# An antibody against an Fe/B12 periplasmic-binding domain

The starting design is an antibody Fv that sits across a helix and neighbouring loops of an Fe/B12 periplasmic-binding domain-containing protein from Alphaproteobacteria. All structures and binding outcomes here come from computation, not measurement.

Target sequence: MLFVLSLQNGRVMVGGRNSSADAIIGHAGGVNVASEIEGYKPMTDEAILAAAPDVILMMRNSGAANVTPAELFAMPSFSQTPAATGQRLIQMDGLYLLGFGPRTPLAARDLMAAIYPEAAIPSLKTAAAP

Starting design: VH: QVQLKQSDAELVKPGASVKISCKASGYNFTNSVLHWVKQKPEQGLDWIGYIIIKTGKAKYNEKFKDKVTLTADKSSSTASMHLNSLTSEDSAVYFCKRKDEDNSYWGQGTTLTVSS VL: DILMTQSHKFMSTSVGDRVSITCKASQDIYDILAWYQQKPGRSPKVLIYSASNRATGVPDRFTGSGSGTDFTLTISNVQSEDLTDYFCQQDRNYLRTFGVGTKLELK

Predicted structure:
Amino acid sequence: MLFVLSLQNGRVMVGGRNSSADAIIGHAGGVNVASEIEGYKPMTDEAILAAAPDVILMMRNSGAANVTPAELFAMPSFSQTPAATGQRLIQMDGLYLLGFGPRTPLAARDLMAAIYPEAAIPSLKTAAAP
Amino acid sequence: QVQLKQSDAELVKPGASVKISCKASGYNFTNSVLHWVKQKPEQGLDWIGYIIIKTGKAKYNEKFKDKVTLTADKSSSTASMHLNSLTSEDSAVYFCKRKDEDNSYWGQGTTLTVSS
Amino acid sequence: DILMTQSHKFMSTSVGDRVSITCKASQDIYDILAWYQQKPGRSPKVLIYSASNRATGVPDRFTGSGSGTDFTLTISNVQSEDLTDYFCQQDRNYLRTFGVGTKLELK
């Protein structure tokens, strides 16, 4: 999966190794396709396509409209990625990504539930009827 | 030492097909995108398309969609471009190309001459 | 399609001069533009990426400027080896397009 921090001026900023996003991806059992980049840095459309992410992870904006999956996967950087096939964009609350120590396991759990909704086992959901 | 070594020049007859190869070394071939470019001396450069090596998925310029097929073989670190139904308009120099963040690496070029 | 226009196919200069080569995009490409040099019988060599950043090993006499639709490659203190072809290329969309090139000649 690939964490995208921002889409600014045709540039894609991503969460590489040793970023808070990298830690959350790792704890969720995911593979960070940007692991050769240190921290939050730009990644070219070339490099994103080459990495072939199956899920795009972004922060949910509280003050501005969030990008839709349709808008994201129309972009040249993302349109030919495996993530585009399933329109797999996951948006998380920014508080999980601020690197609060006790909150990192919570963010990983919520990311796992968003990535693998089938693994949020129906038997547990049926037991906890609304 | 990123290198892209292309196959030798080709002289072919109209109506034939040809495969131009590009062997990569000095970088992680599987985690790359390889582009192909056509150059005619007086008409400049035309982008043909790219192939995503990891998935084998190609994207084509519509101008070349019915002329060109792009493939890759991860085990030999070789990308190939197949051109079909050749005409004199296909006579050109063809390049494979890899872009890095701060550089661009080109093969040496393969000259294709289509002559009766 | 994004059309890349280099208004001068030929430009004459002398060794030691300062010359500017222009490139215009038909729509906004931000700074997603590269400049290439190509000598006869050789493959293109990138000089500038992202409109203004020199590629590794490119001499300081090459500078790129501009954003949006109007871009300039400037060669200060022109050397004899600089008397060759220069292309711009946009990477804004999947359909990469090139300028037709500008040949820099001895006056």

Antibody residues are marked HC (heavy chain) or LC (light chain) and numbered sequentially along each chain. Unmarked residues belong to the target.

HC V33, HC Y50 and HC I52 cover the helix around L49, while HC H35 hydrogen-bonds to E46 and LC R96 forms salt bridges with D45 and E46. Alongside, CDR-L1 meets the stretch from N9 to R11. Each candidate modifies the running best, initially this design.

## The acidic helix and its flanks

Problem: HC K99 in CDR-H3 rests against E46, and LC I32 in CDR-L1 against G10. What do HC K99E and LC I32N do?

Solution: Predicted binding is greatly reduced, and no reliable pose emerges. A glutamate beside E46 probably brings charge repulsion, though the asparagine may also contribute.

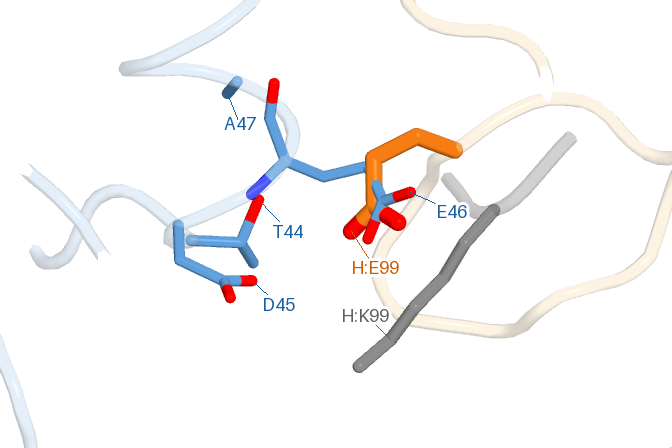
HC K99E overlaid on the earlier pose near D45 and E46, with the old side chain gray, the new one orange and target residues blue. In every panel, a dashed line is a polar contact in that particular model; the discussion ignores those that don't recur across predictions.

Problem: HC K59 lies against Q80, and LC R96 pairs with D45 and E46. How do HC K59R and LC R96K fare?

Solution: Predicted binding is essentially unchanged, so the starting design stays. The arginine adds a hydrogen bond to S79 while the lysine pairs only with D45, so gain and loss may cancel.

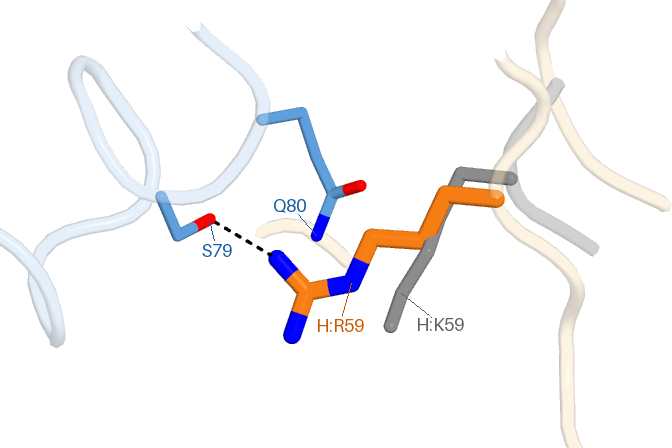
HC K59R beside S79 and Q80.

Problem: What about HC K99R and LC I32L, at the positions touching E46 and G10?

Solution: This candidate is a better predicted binder and becomes the running best. Both residues keep the same partners, and LC R96 loses its bridge to E46, so the contacts leave the gain unexplained.

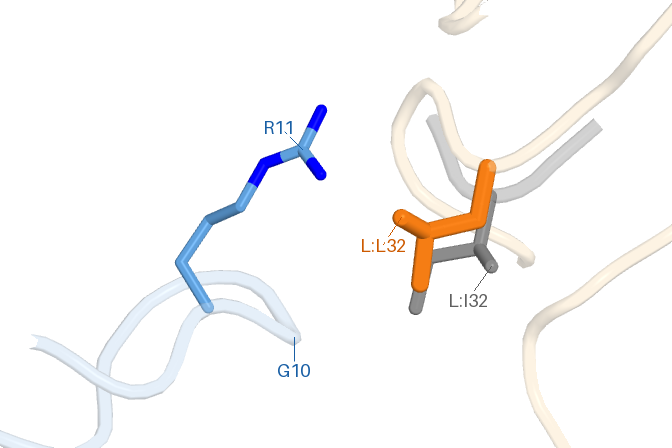
LC I32L beside G10 and R11.

Problem: HC A58 in CDR-H2 grazes Q80, and LC D31 forms a salt bridge with R11. What follows from HC A58T and LC D31Y?

Solution: Predicted binding is improved, and both changes carry forward. The tyrosine lies against G10 and R11 and hydrogen-bonds to the G10 backbone, while HC T58 makes a backbone hydrogen bond to Q80. These may outweigh the lost salt bridge and the loosened contacts of HC R99 and LC L32.

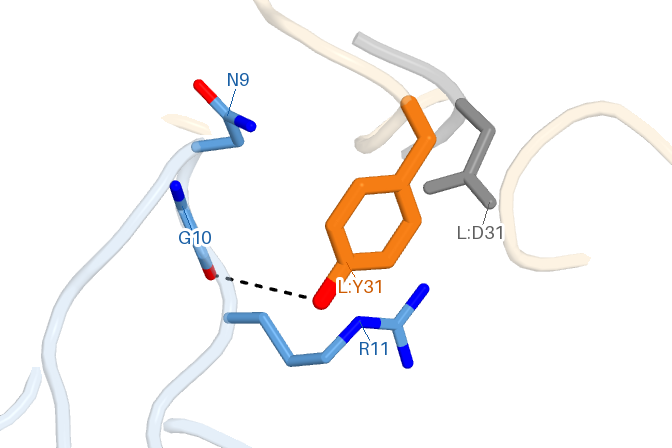
LC D31Y with N9, G10 and R11.

## CDR-H2, CDR-L1 and the target's loops

Problem: HC K57 brushes Q80 and T85, while HC N28 and LC L95 have no lasting target contact. What is the effect of HC N28T, HC K57R and LC L95P?

Solution: Predicted binding is much stronger, and all three join the running best. HC R57 hydrogen-bonds to T85. The other two stay off the target, but LC Y94 now hydrogen-bonds to D45 and touches P76, perhaps because the neighbouring proline shapes CDR-L3. No single change can take the credit, and there are costs: HC K54 loses its hydrogen bond to the A51 backbone, and LC D91 comes near the like-charged E46.

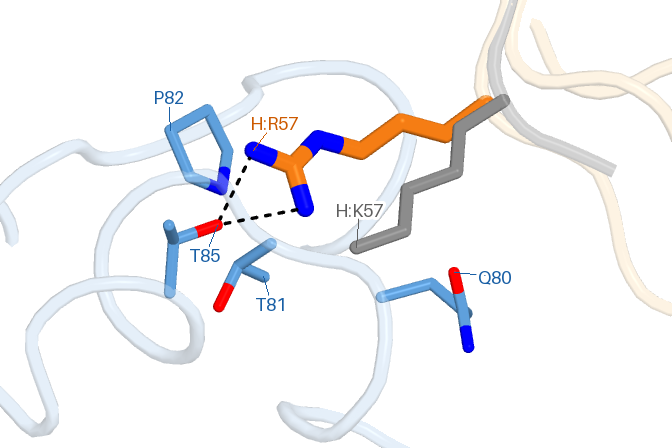
HC K57R among Q80, T81, P82 and T85.

Problem: HC T30 only skims A50, as LC L32 does G10. Do HC T30S and LC L32I matter?

Solution: The candidate scores below the running best. The serine drifts off the target and the isoleucine settles against G10. These shifts explain little, though leucine was also in the favored design of the earlier comparison.

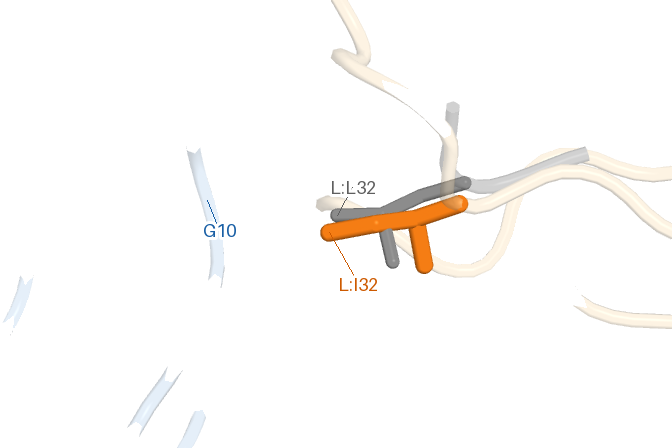
LC L32I next to G10.

Problem: HC I52 nestles against L49 and Q80, and HC T58 now only grazes Q80. What happens with HC I52S and HC T58L?

Solution: The predicted effect is strongly negative. The serine scarcely reaches L49, the leucine adds little at Q80, and LC Y94 loses its bond to D45. Lost hydrophobic cover over L49 is a likely cause.

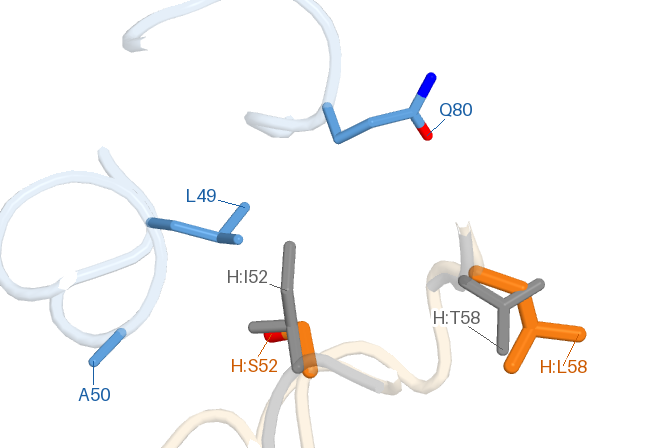
HC I52S and HC T58L near L49, A50 and Q80.

Problem: LC Y30 lies across N9 and G10. How does LC Y30L fare with HC T58E, at the edge of Q80?

Solution: Predicted binding is weaker. The glutamate remains peripheral, the leucine reaches only N9, and the bond from LC Y94 to D45 disappears. A flat ring may fit better against glycine, whose backbone is exposed.

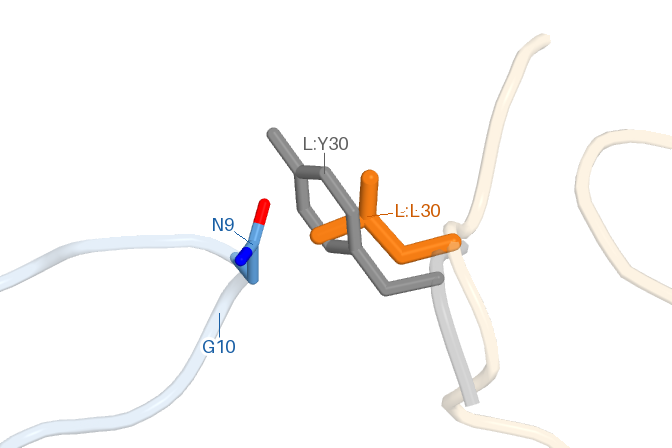
LC Y30L beside N9 and G10.

Problem: HC T55 contacts P82. What if HC T55S accompanies LC Y30N, which replaces the ring over N9 and G10?

Solution: This is a far poorer predicted binder. The serine leaves P82 and the asparagine hardly meets its loop, suggesting that the smaller side chains give up useful packing.

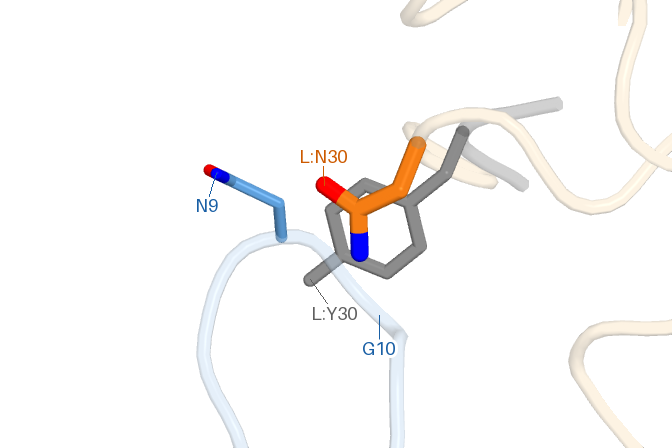
LC Y30N beside N9 and G10.

Problem: HC S32 brushes A50, and HC I52 meets L49 and Q80. What do HC S32R and HC I52F bring?

Solution: Predicted binding is sharply reduced, with no dependable placement on the target. Either larger side chain could crowd the helix.

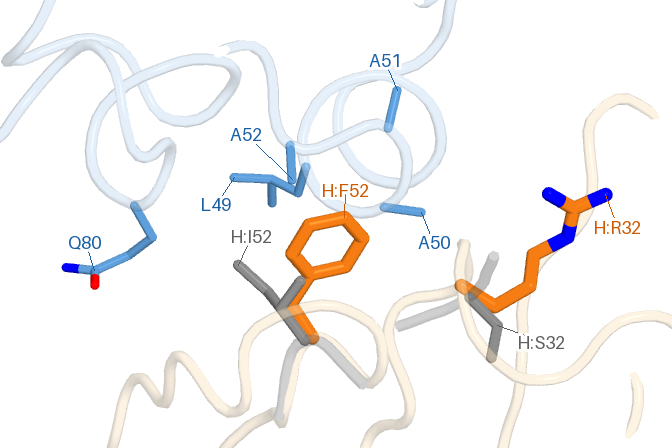
HC I52F and HC S32R overlaid on the earlier pose near L49, A50 and Q80.

Problem: HC R57 bonds to T85, HC R99 touches E46, and LC Y30 covers N9 and G10. How do HC R57L, HC R99Y and LC Y30F compare?

Solution: Together they score far below the running best. Both new rings keep their positions' partners, while the leucine lies against Q80 and T81 without bonding to T85. Losing that bond and two positive charges against an acidic site may be responsible.

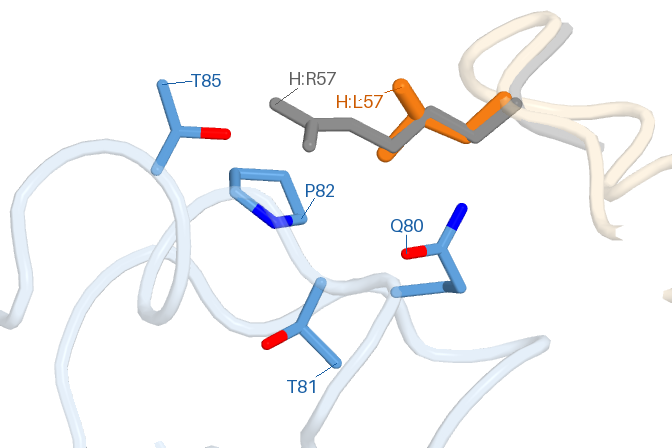
HC R57L among Q80, T81, P82 and T85.

Problem: What if LC Y30F, over N9 and G10, comes instead with HC S32A and HC T58N, at light contacts with A50 and Q80?

Solution: Predicted binding is about level, and the running best stays. All three positions keep their contacts, and HC R99 also reaches T44. The hydroxyl of LC Y30 looks dispensable, which points to the lost arginines in the previous candidate.

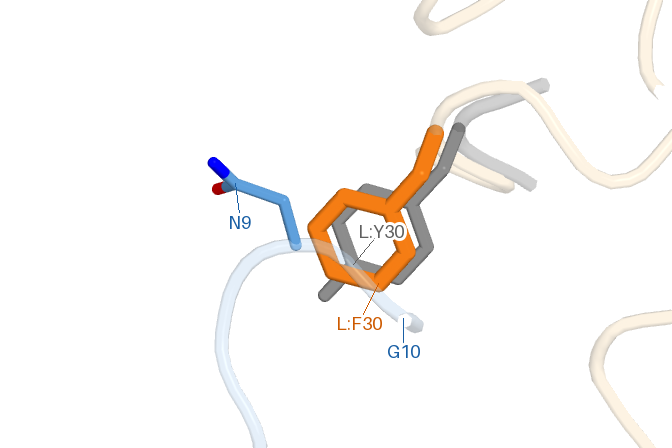
LC Y30F against N9 and G10.

## CDR-L3 and the helix surroundings

Problem: LC Y31 holds G10 and R11, LC L32 skims G10, and LC Y94 bonds to D45 and touches P76. What comes of LC Y31P, LC L32D and LC Y94R?

Solution: Predicted binding is far weaker, and the pose is uncertain. Removing both tyrosines plausibly undoes two anchors, and proline may also distort CDR-L1.

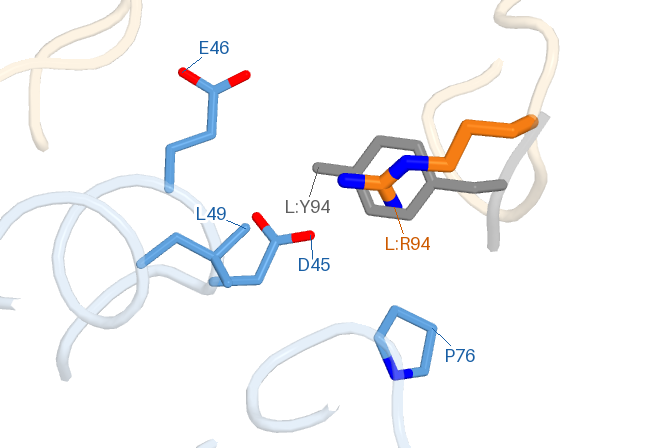
LC Y94R near D45, E46, L49 and P76.

Problem: HC R99 touches E46, and LC R96 again bridges D45 and E46. What about HC R99L with LC R96F?

Solution: The predicted effect is heavily negative, with no trustworthy pose. Hydrophobic side chains would probably leave those carboxylates shielded from water without a countercharge.

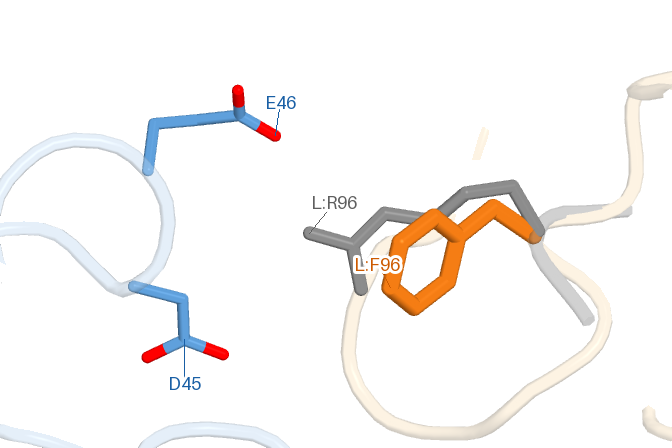
LC R96F near D45 and E46.

Problem: HC N31 grazes A50, and HC E101 has no persistent target contact. What do HC N31I and HC E101D do?

Solution: Predicted binding is much the same, and neither is kept. The isoleucine rests on A50, the aspartate brushes T44 and A47, and HC K54 regains its bond to A51. Extra contacts at the rim seem to count for little.

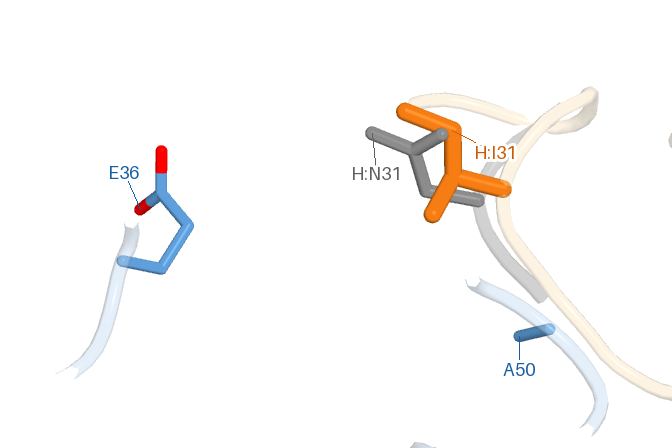
HC N31I with E36 and A50.

Problem: HC N31 borders A50, LC Y30 covers N9 and G10, and LC R96 pairs with D45 and E46. How do HC N31K, LC Y30Q and LC R96H fare?

Solution: The result is a much poorer predicted binder. The lysine forms a salt bridge with E36, but the glutamine hardly reaches its loop and the shorter, mostly neutral histidine disengages. A peripheral bridge apparently cannot offset those losses.

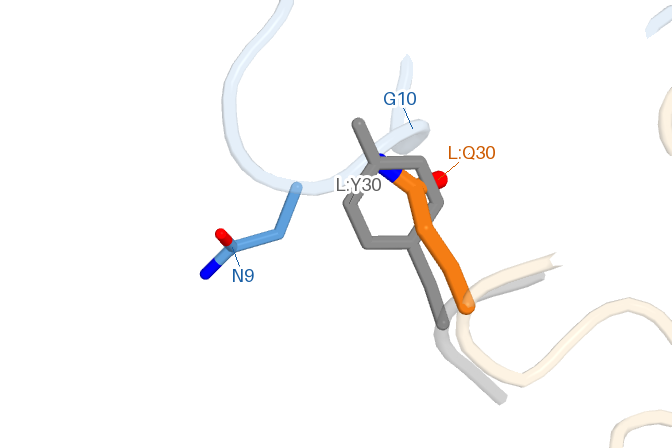
LC Y30Q beside N9 and G10.

Problem: HC R57 bonds to T85, while LC Y94 spans D45 and P76. What follows from HC R57H and LC Y94K?

Solution: Predicted binding is greatly reduced, and the antibody cannot be placed with confidence. Histidine may fall short of T85, and lysine, despite complementing D45, lacks a ring to lay against P76.

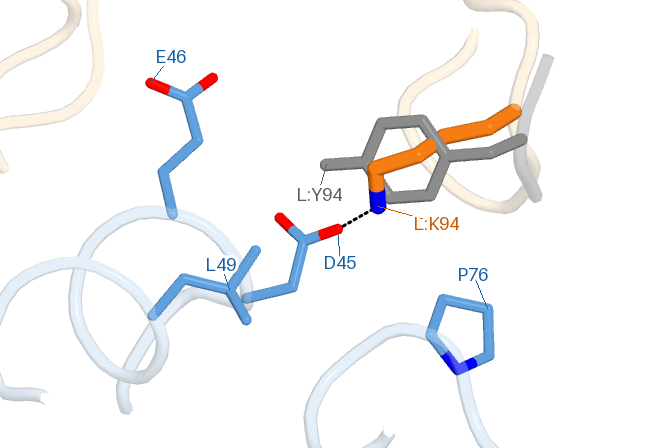
LC Y94K near D45, E46, L49 and P76.

## What this target wants

The overall best, a far better predicted binder than the start, carries HC N28T, HC K57R, HC A58T, HC K99R, LC D31Y, LC I32L and LC L95P.

Final design: VH: QVQLKQSDAELVKPGASVKISCKASGYTFTNSVLHWVKQKPEQGLDWIGYIIIKTGRTKYNEKFKDKVTLTADKSSSTASMHLNSLTSEDSAVYFCKRRDEDNSYWGQGTTLTVSS VL: DILMTQSHKFMSTSVGDRVSITCKASQDIYYLLAWYQQKPGRSPKVLIYSASNRATGVPDRFTGSGSGTDFTLTISNVQSEDLTDYFCQQDRNYPRTFGVGTKLELK

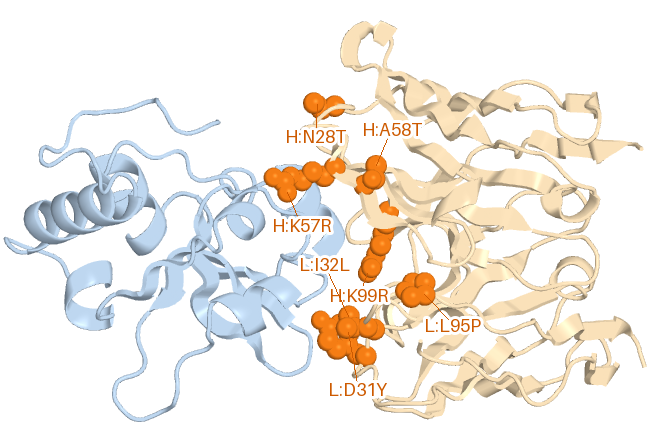
The whole final complex, with the target pale blue, the binder pale orange and side chains that differ from the start as orange spheres.

Because changes came in groups, preferences at single positions are inferences. At D45 and E46, the predictions favor long, positive side chains at LC 96 and HC 99, backed by hydrogen bonds from HC H35 and LC Y94. Around L49, they favor the hydrophobic cover of HC V33, HC Y50 and a medium-sized HC I52, with HC T55 meeting P82 and HC R57 reaching T85. From N9 to R11, they favor an aromatic ring at LC 30 and tyrosine at LC 31.

The predictions argue against acidic or hydrophobic replacements for the arginines at the acidic pair, much smaller or bulkier residues at HC 52, and giving up the rings at LC 30, LC 31 or LC 94, even for a complementary charge.